# Mutations in a minibinder against a Mycoplasmatota GAF domain-containing protein

Target sequence: MKYKTLLASAKNLIDNEKYTISLLSNVSAFIFESIDTLNWAGFYLHKDSLLILGPFQGKVACNIIEPKKGVCGTALDLKKTMVIPDVHQHDNHIACDANSQSEVVIPIMINDFVYGVLDIDSPITNRFDEDLVKFLEELVTYIEKVIPNLI

Starting binder, 81 residues: RRRGRGRNTPRDRALEREARRYVEEAARYLDREDQYLLRMSFDHNQNPEDMRELLDVLGDEYQNPEFRRLAREIVETLERM

The site was largely helical, with target Leu6, Leu13 and Phe30 lying among polar and charged side chains, including Lys2, Ser9, Lys11, Asn12, Asp15 and Glu33. The binder met it mainly through its second and third helices.

All structures and binding effects described here came from computational prediction, not from experiment. Each trial mutated the best design so far, called the reference, and was compared with it.

## Trial 1: Tyr36→Arg and Glu73→Arg

The takeaway for Tyr36→Arg with Glu73→Arg was that predicted binding improved. In binder helix 2, Tyr36 had simply rested against target Glu33. Arginine kept that contact, added a salt bridge to it and hydrogen-bonded to target Ser34. Binder position 73, in helix 4, had no lasting contact either way, so Arg36 was the likelier cause, though it was not tested alone. Both mutations were carried forward.

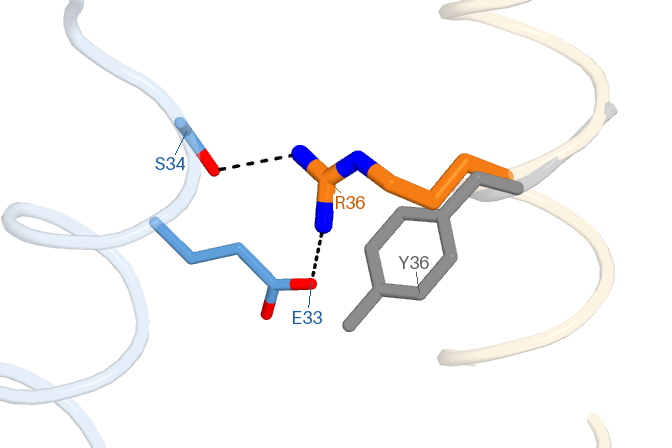
Tyr36→Arg beside target Glu33 and Ser34, with the old side chain gray, the new one orange and target residues blue. Each close-up shows one of several predicted models, with close polar atoms joined by dashes; the text goes by what most predictions agree on, which may be fewer bonds.

## Trial 2: Ser41→Asp

The modeled complex suggested that Ser41→Asp loosened binding relative to the reference. Like serine, aspartate at this helix 2 position hydrogen-bonded to target Ser9 and touched Asn12, and it also pressed against Ser9. With no contact lost, the cost may have come from fitting a larger, charged group into a close space.

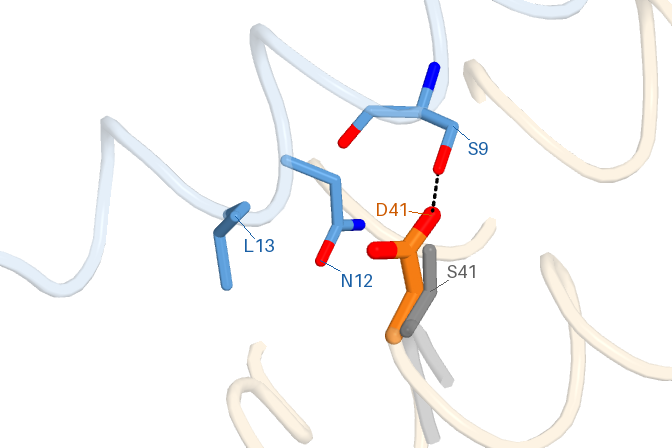
Ser41→Asp with target Ser9, Asn12 and Leu13.

## Trial 3: Asp31→His and Arg36→Leu

In silico, the affinity of the Asp31→His, Arg36→Leu variant fell far below the reference, and the binder could not be placed reliably. Binder loop residue Asp31 had formed a salt bridge with target Lys2, and Arg36 another with Glu33. Removing both charges plausibly explained the drop, but their shares could not be separated.

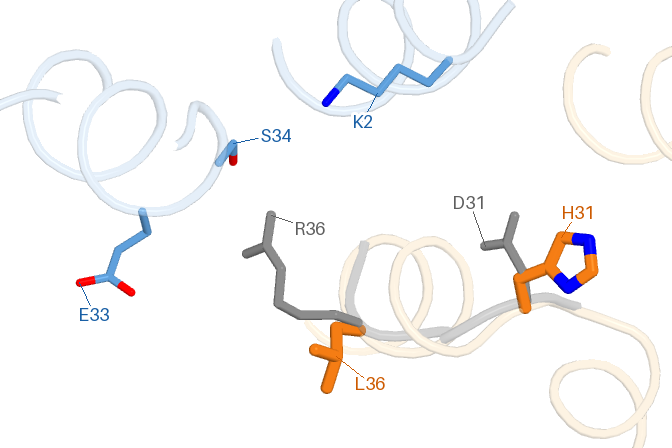
Asp31→His and Arg36→Leu with target Lys2, Glu33 and Ser34.

## Trial 4: Leu37→Arg and Met40→Leu

Leu37→Arg with Met40→Leu seemed inconsequential for predicted binding, and the pair was not kept. In helix 2, Arg37 covered target Leu6, Ser9 and Phe30 as leucine had, presumably using its aliphatic stem. Leu40 lost methionine's contact with Phe30. Binder hydrogen bonds to target Ser9 and Ser34 gave way to others with Thr5 and Asn12, perhaps balancing out.

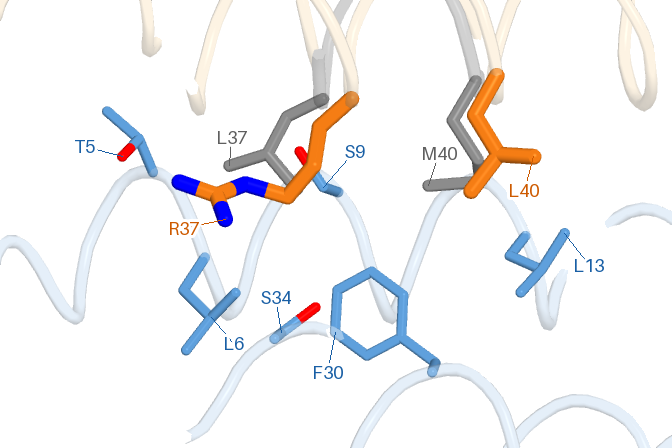
Leu37→Arg and Met40→Leu with target Thr5, Leu6, Ser9, Leu13, Phe30 and Ser34.

## Trial 5: Leu37→Ile and Met51→Ile

The Leu37→Ile, Met51→Ile variant was predicted to bind less tightly than the reference. Ile37 retained target Leu6 and picked up Thr5 but lost Ser9 and Phe30, while binder Ser41 lost contact with target Asn12. Position 51, in helix 3, only grazed Asn12 with either side chain. Isoleucine's early branch may have denied position 37 the reach of leucine or arginine, although that mutation was not isolated.

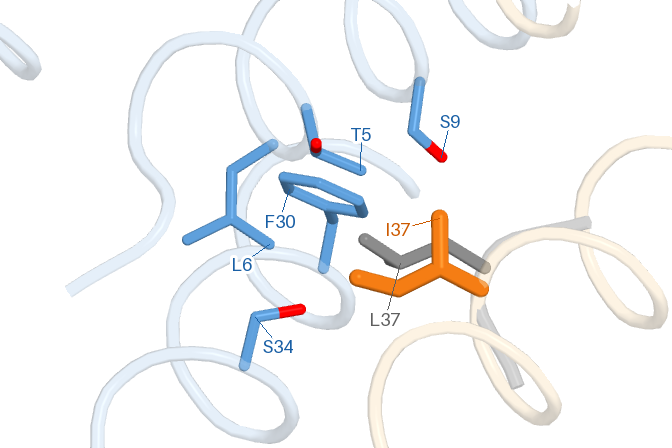
Leu37→Ile with target Thr5, Leu6, Ser9, Phe30 and Ser34.

## Trial 6: Arg36→Glu and Tyr62→His

For Arg36→Glu with Tyr62→His, the upshot was that computed binding deteriorated. Glu36 lost arginine's links to target Glu33 and Ser34, as might be expected of an acid near another acid. In helix 3, His62 merely brushed target Lys2, to which tyrosine had hydrogen-bonded. Either loss could have contributed, and new binder contacts with target Thr5 did not compensate.

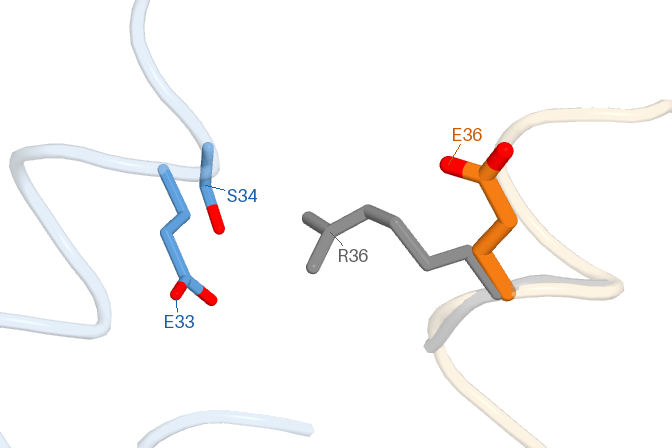
Arg36→Glu with target Glu33 and Ser34.

## Trial 7: Arg36→Asp

The model indicated that Arg36→Asp weakened binding compared with the reference. The short acid held neither target Glu33 nor Ser34, and binder Ser41 again slipped from target Asn12. This single mutation supported the inference that position 36 benefited from a long, positive side chain.

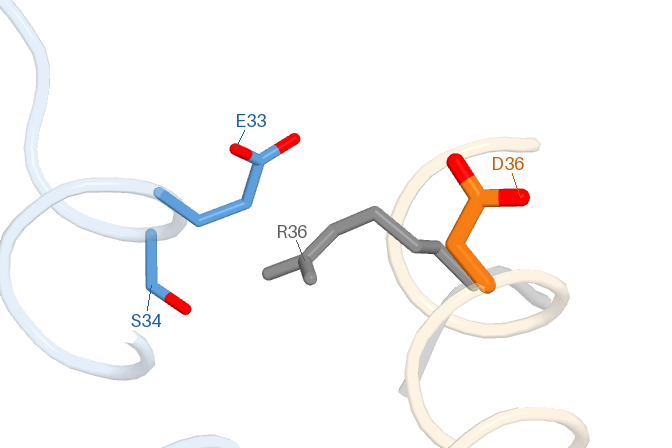
Arg36→Asp with target Glu33 and Ser34.

## Trial 8: Asn45→Asp and Glu53→Gln

Computed affinity of the Asn45→Asp, Glu53→Gln variant declined sharply relative to the reference. Binder loop residue Asn45 had hydrogen-bonded to the backbone of target Asn12 and touched Asn16. Aspartate, lacking the amide donor, lost both interactions and brought a negative charge near target Asp15. In helix 3, Gln53 removed a similar repulsion with Asp15 but made no stable contact. The chemistry pointed toward position 45, without excluding 53.

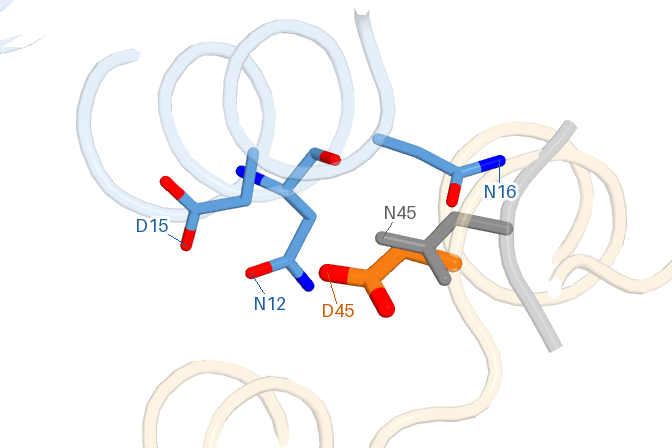
Asn45→Asp with target Asn12, Asp15 and Asn16.

## Trial 9: Arg36→Asp and Glu61→Gln

Placed in the reference, Arg36→Asp with Glu61→Gln appeared strongly unfavorable to modeled binding. Asp36 again lost target Glu33 and Ser34. In helix 3, Glu61 had lain against target Lys2, whereas glutamine hydrogen-bonded to Thr5. Because Arg36→Asp alone had cost less, Gln61 seemed to add to the loss, possibly by removing a negative charge near Lys2.

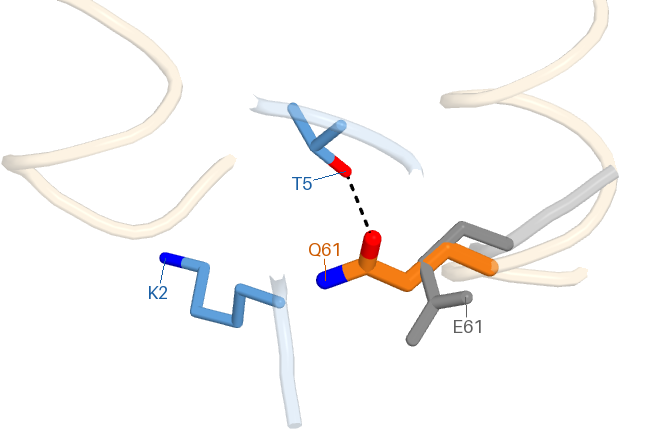
Glu61→Gln with target Lys2 and Thr5.

## Trial 10: Ser41→Thr

The Ser41→Thr variant was predicted to bind far less tightly than the reference, and no dependable arrangement of the complex emerged. Serine had sat against target Ser9 and Asn12. Threonine preserves the hydroxyl but adds a methyl group, so this result, like that for aspartate, suggested little spare room.

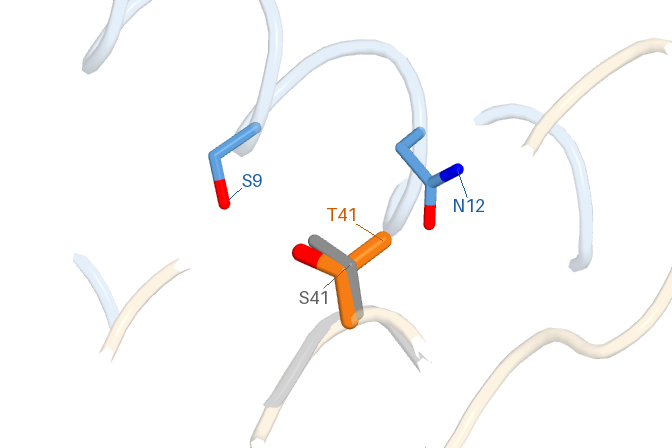
Ser41→Thr laid onto the earlier design's pose, with target Ser9 and Asn12.

## Trial 11: Leu58→Arg

The verdict on Leu58→Arg was that predicted binding deteriorated greatly, leaving the binder's placement uncertain. Leu58, in helix 3, had leaned on target Thr5. A long, charged replacement may have fitted poorly there or disturbed the binder's own helix packing.

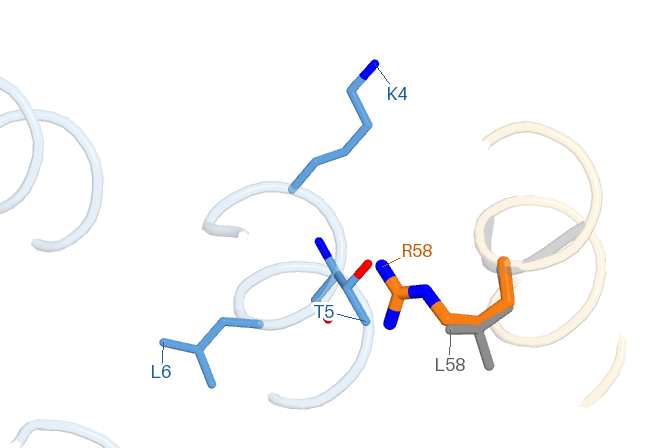
Leu58→Arg laid onto the earlier design's pose, with target Lys4, Thr5 and Leu6.

## Trial 12: Glu53→Arg

Modeling suggested that Glu53→Arg loosened the binder's hold on the target. Yet arginine had replaced an unfavorable approach to target Asp15 with a salt bridge. The contacts did not explain the decline, which showed that an added ion pair was no guarantee of a gain.

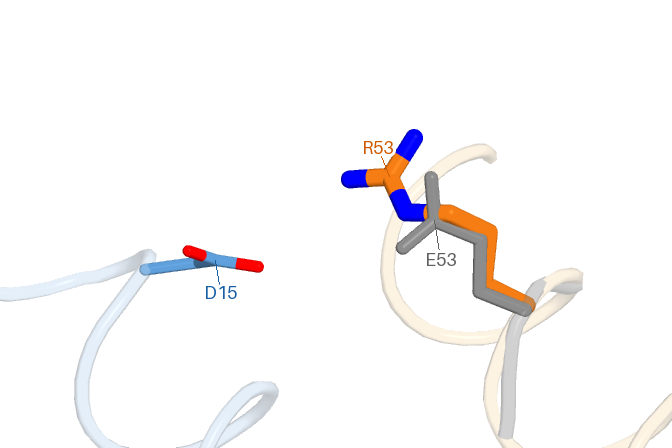
Glu53→Arg with target Asp15.

## Trial 13: Asp50→Leu

In silico, the Asp50→Leu variant's affinity improved over the reference. Asp50, in helix 3, had placed its negative charge near target Asp15. Leucine kept the backbone hydrogen bond to target Asn12 and nestled against Lys11 and Asp15, probably trading repulsion for useful packing.

Binder Glu53 also gained a salt bridge with target Lys11, and binder Met40 reached target Ser9. The gain came despite the loss of binder Ser41's hydrogen bond to Ser9 and of the contacts from binder His44 and Asn45 to target Asn16. Leu50 was carried forward.

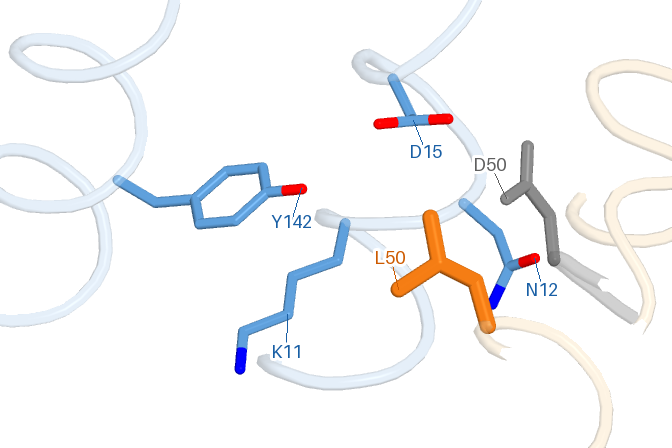
Asp50→Leu with target Lys11, Asn12, Asp15 and Tyr142.

## Trial 14: Val57→Ile

Val57→Ile, introduced into the reference, appeared favorable to predicted binding. Both side chains lay against target Lys4 and Thr5 from helix 3. With the partners unchanged, isoleucine's extra carbon may simply have filled the space better. Ile57 joined the reference.

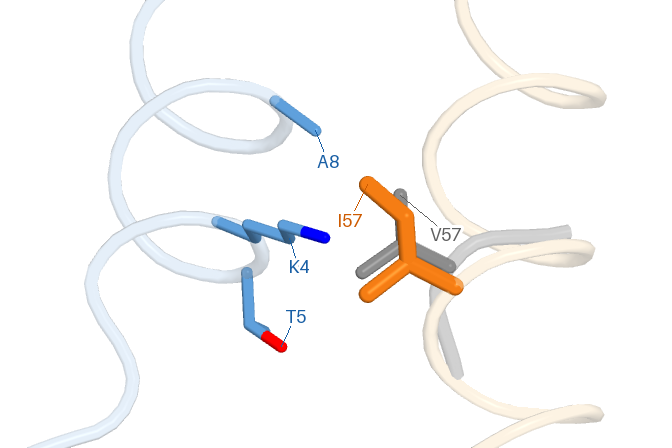
Val57→Ile with target Lys4, Thr5 and Ala8.

## Trial 15: Arg2→Asp

The Arg2→Asp variant was expected to bind about as tightly as the reference, and was not adopted. Neither residue, in the binder's N-terminal loop, engaged the target consistently, which fitted the indifference to charge reversal.

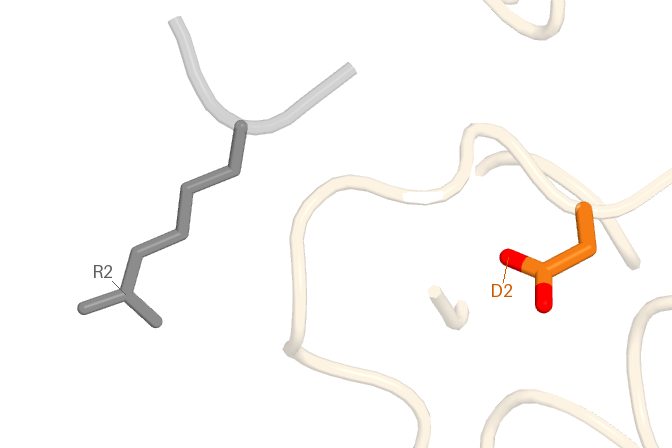
Arg2→Asp with the old binder laid onto the new pose and no target residue near enough to draw.

## Trial 16: Met81→Gln

The takeaway for Met81→Gln was that computed binding held steady. The binder's last residue stayed off the interface in both forms, so its polarity apparently mattered little. Methionine was retained.

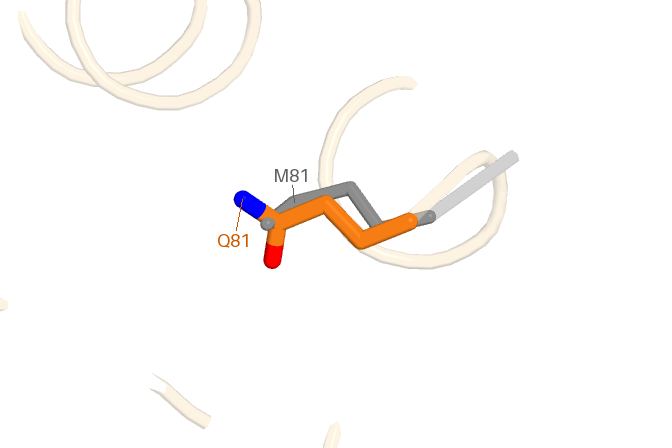
Met81→Gln, with no target residue close enough to show.

## Trial 17: Arg3→Glu

The modeled complex suggested that Arg3→Glu weakened binding. Neither side chain at this N-terminal loop position made lasting target contact, and binder His44 and Asn45 actually regained interactions with target Asn12 or Asn16. The contacts left the decline unexplained.

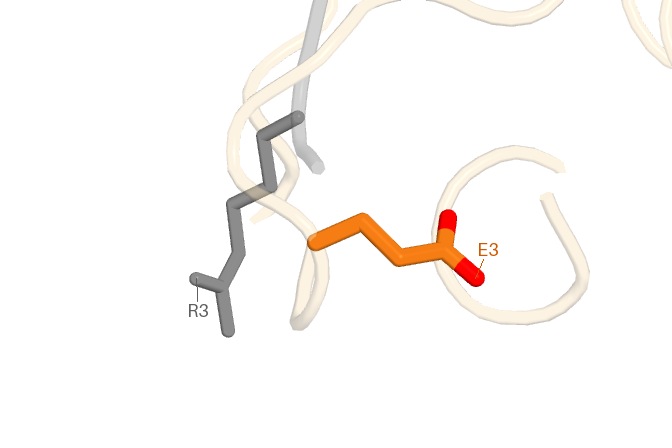
Arg3→Glu with the old binder laid onto the new pose and no target residue within drawing range.

## Trial 18: Gln63→Arg

Predicted affinity of the Gln63→Arg variant was on par with the reference. This binder loop position after helix 3 found no regular partner with either residue, and glutamine stayed.

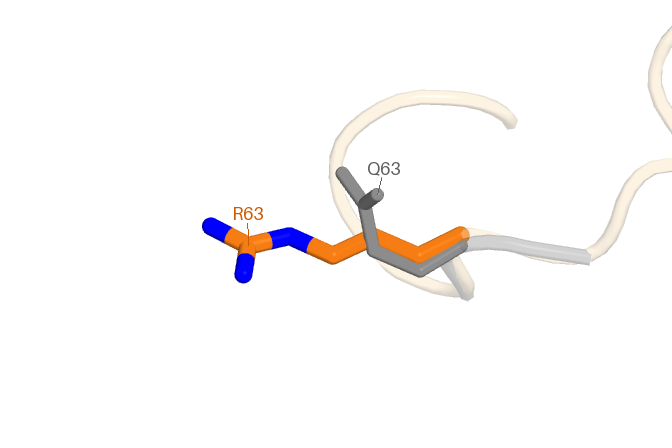
Gln63→Arg, with no target residue nearby to display.

## The final design and what the target favored

The best design carried Tyr36→Arg, Asp50→Leu, Val57→Ile and Glu73→Arg. It had a confidently modeled interface and was predicted to bind far better than the starting binder.

Final sequence: RRRGRGRNTPRDRALEREARRYVEEAARYLDREDQRLLRMSFDHNQNPELMRELLDILGDEYQNPEFRRLARRIVETLERM

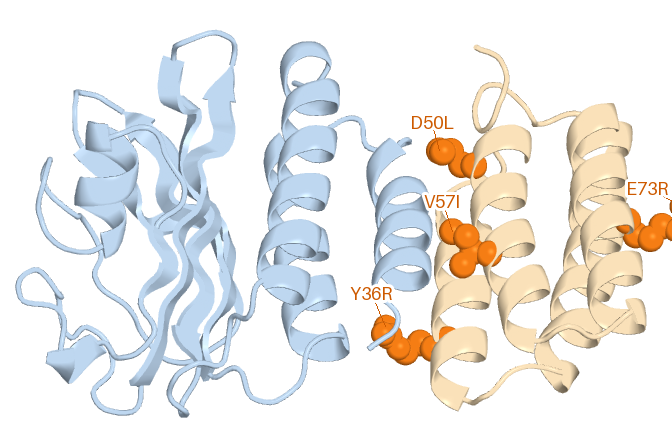
The whole final complex, with the target pale blue, the binder pale orange and side chains that differ from the start as orange spheres.

The predictions favored a largely nonpolar center flanked by matched charges. Binder Leu37 and Met40 covered target Leu6, Ser9, Leu13 and Phe30, although Arg37 with Leu40 was tolerated. Along helix 3, the preference was for aliphatic side chains: Leu50 against target Lys11 and Asp15, Ile57 against Lys4 and Thr5, and leucine retained at 58. At binder position 41, small serine did best.

Around that center, the models favored a long cation at binder position 36 for target Glu33 and Ser34, and acids at 31, 34 and 61 for target Lys2, though those acids were never changed singly. Binder Glu53 paired with target Lys11, and neutral Asn45 ended up hydrogen-bonded to target Asp15.

The predictions argued against acids at binder positions 36, 50 and probably 45, extra bulk at 41, arginine at 53 or 58, and possibly isoleucine at 37. Mutations away from the interface gave no gain on their own, and Arg3→Glu lowered predicted binding.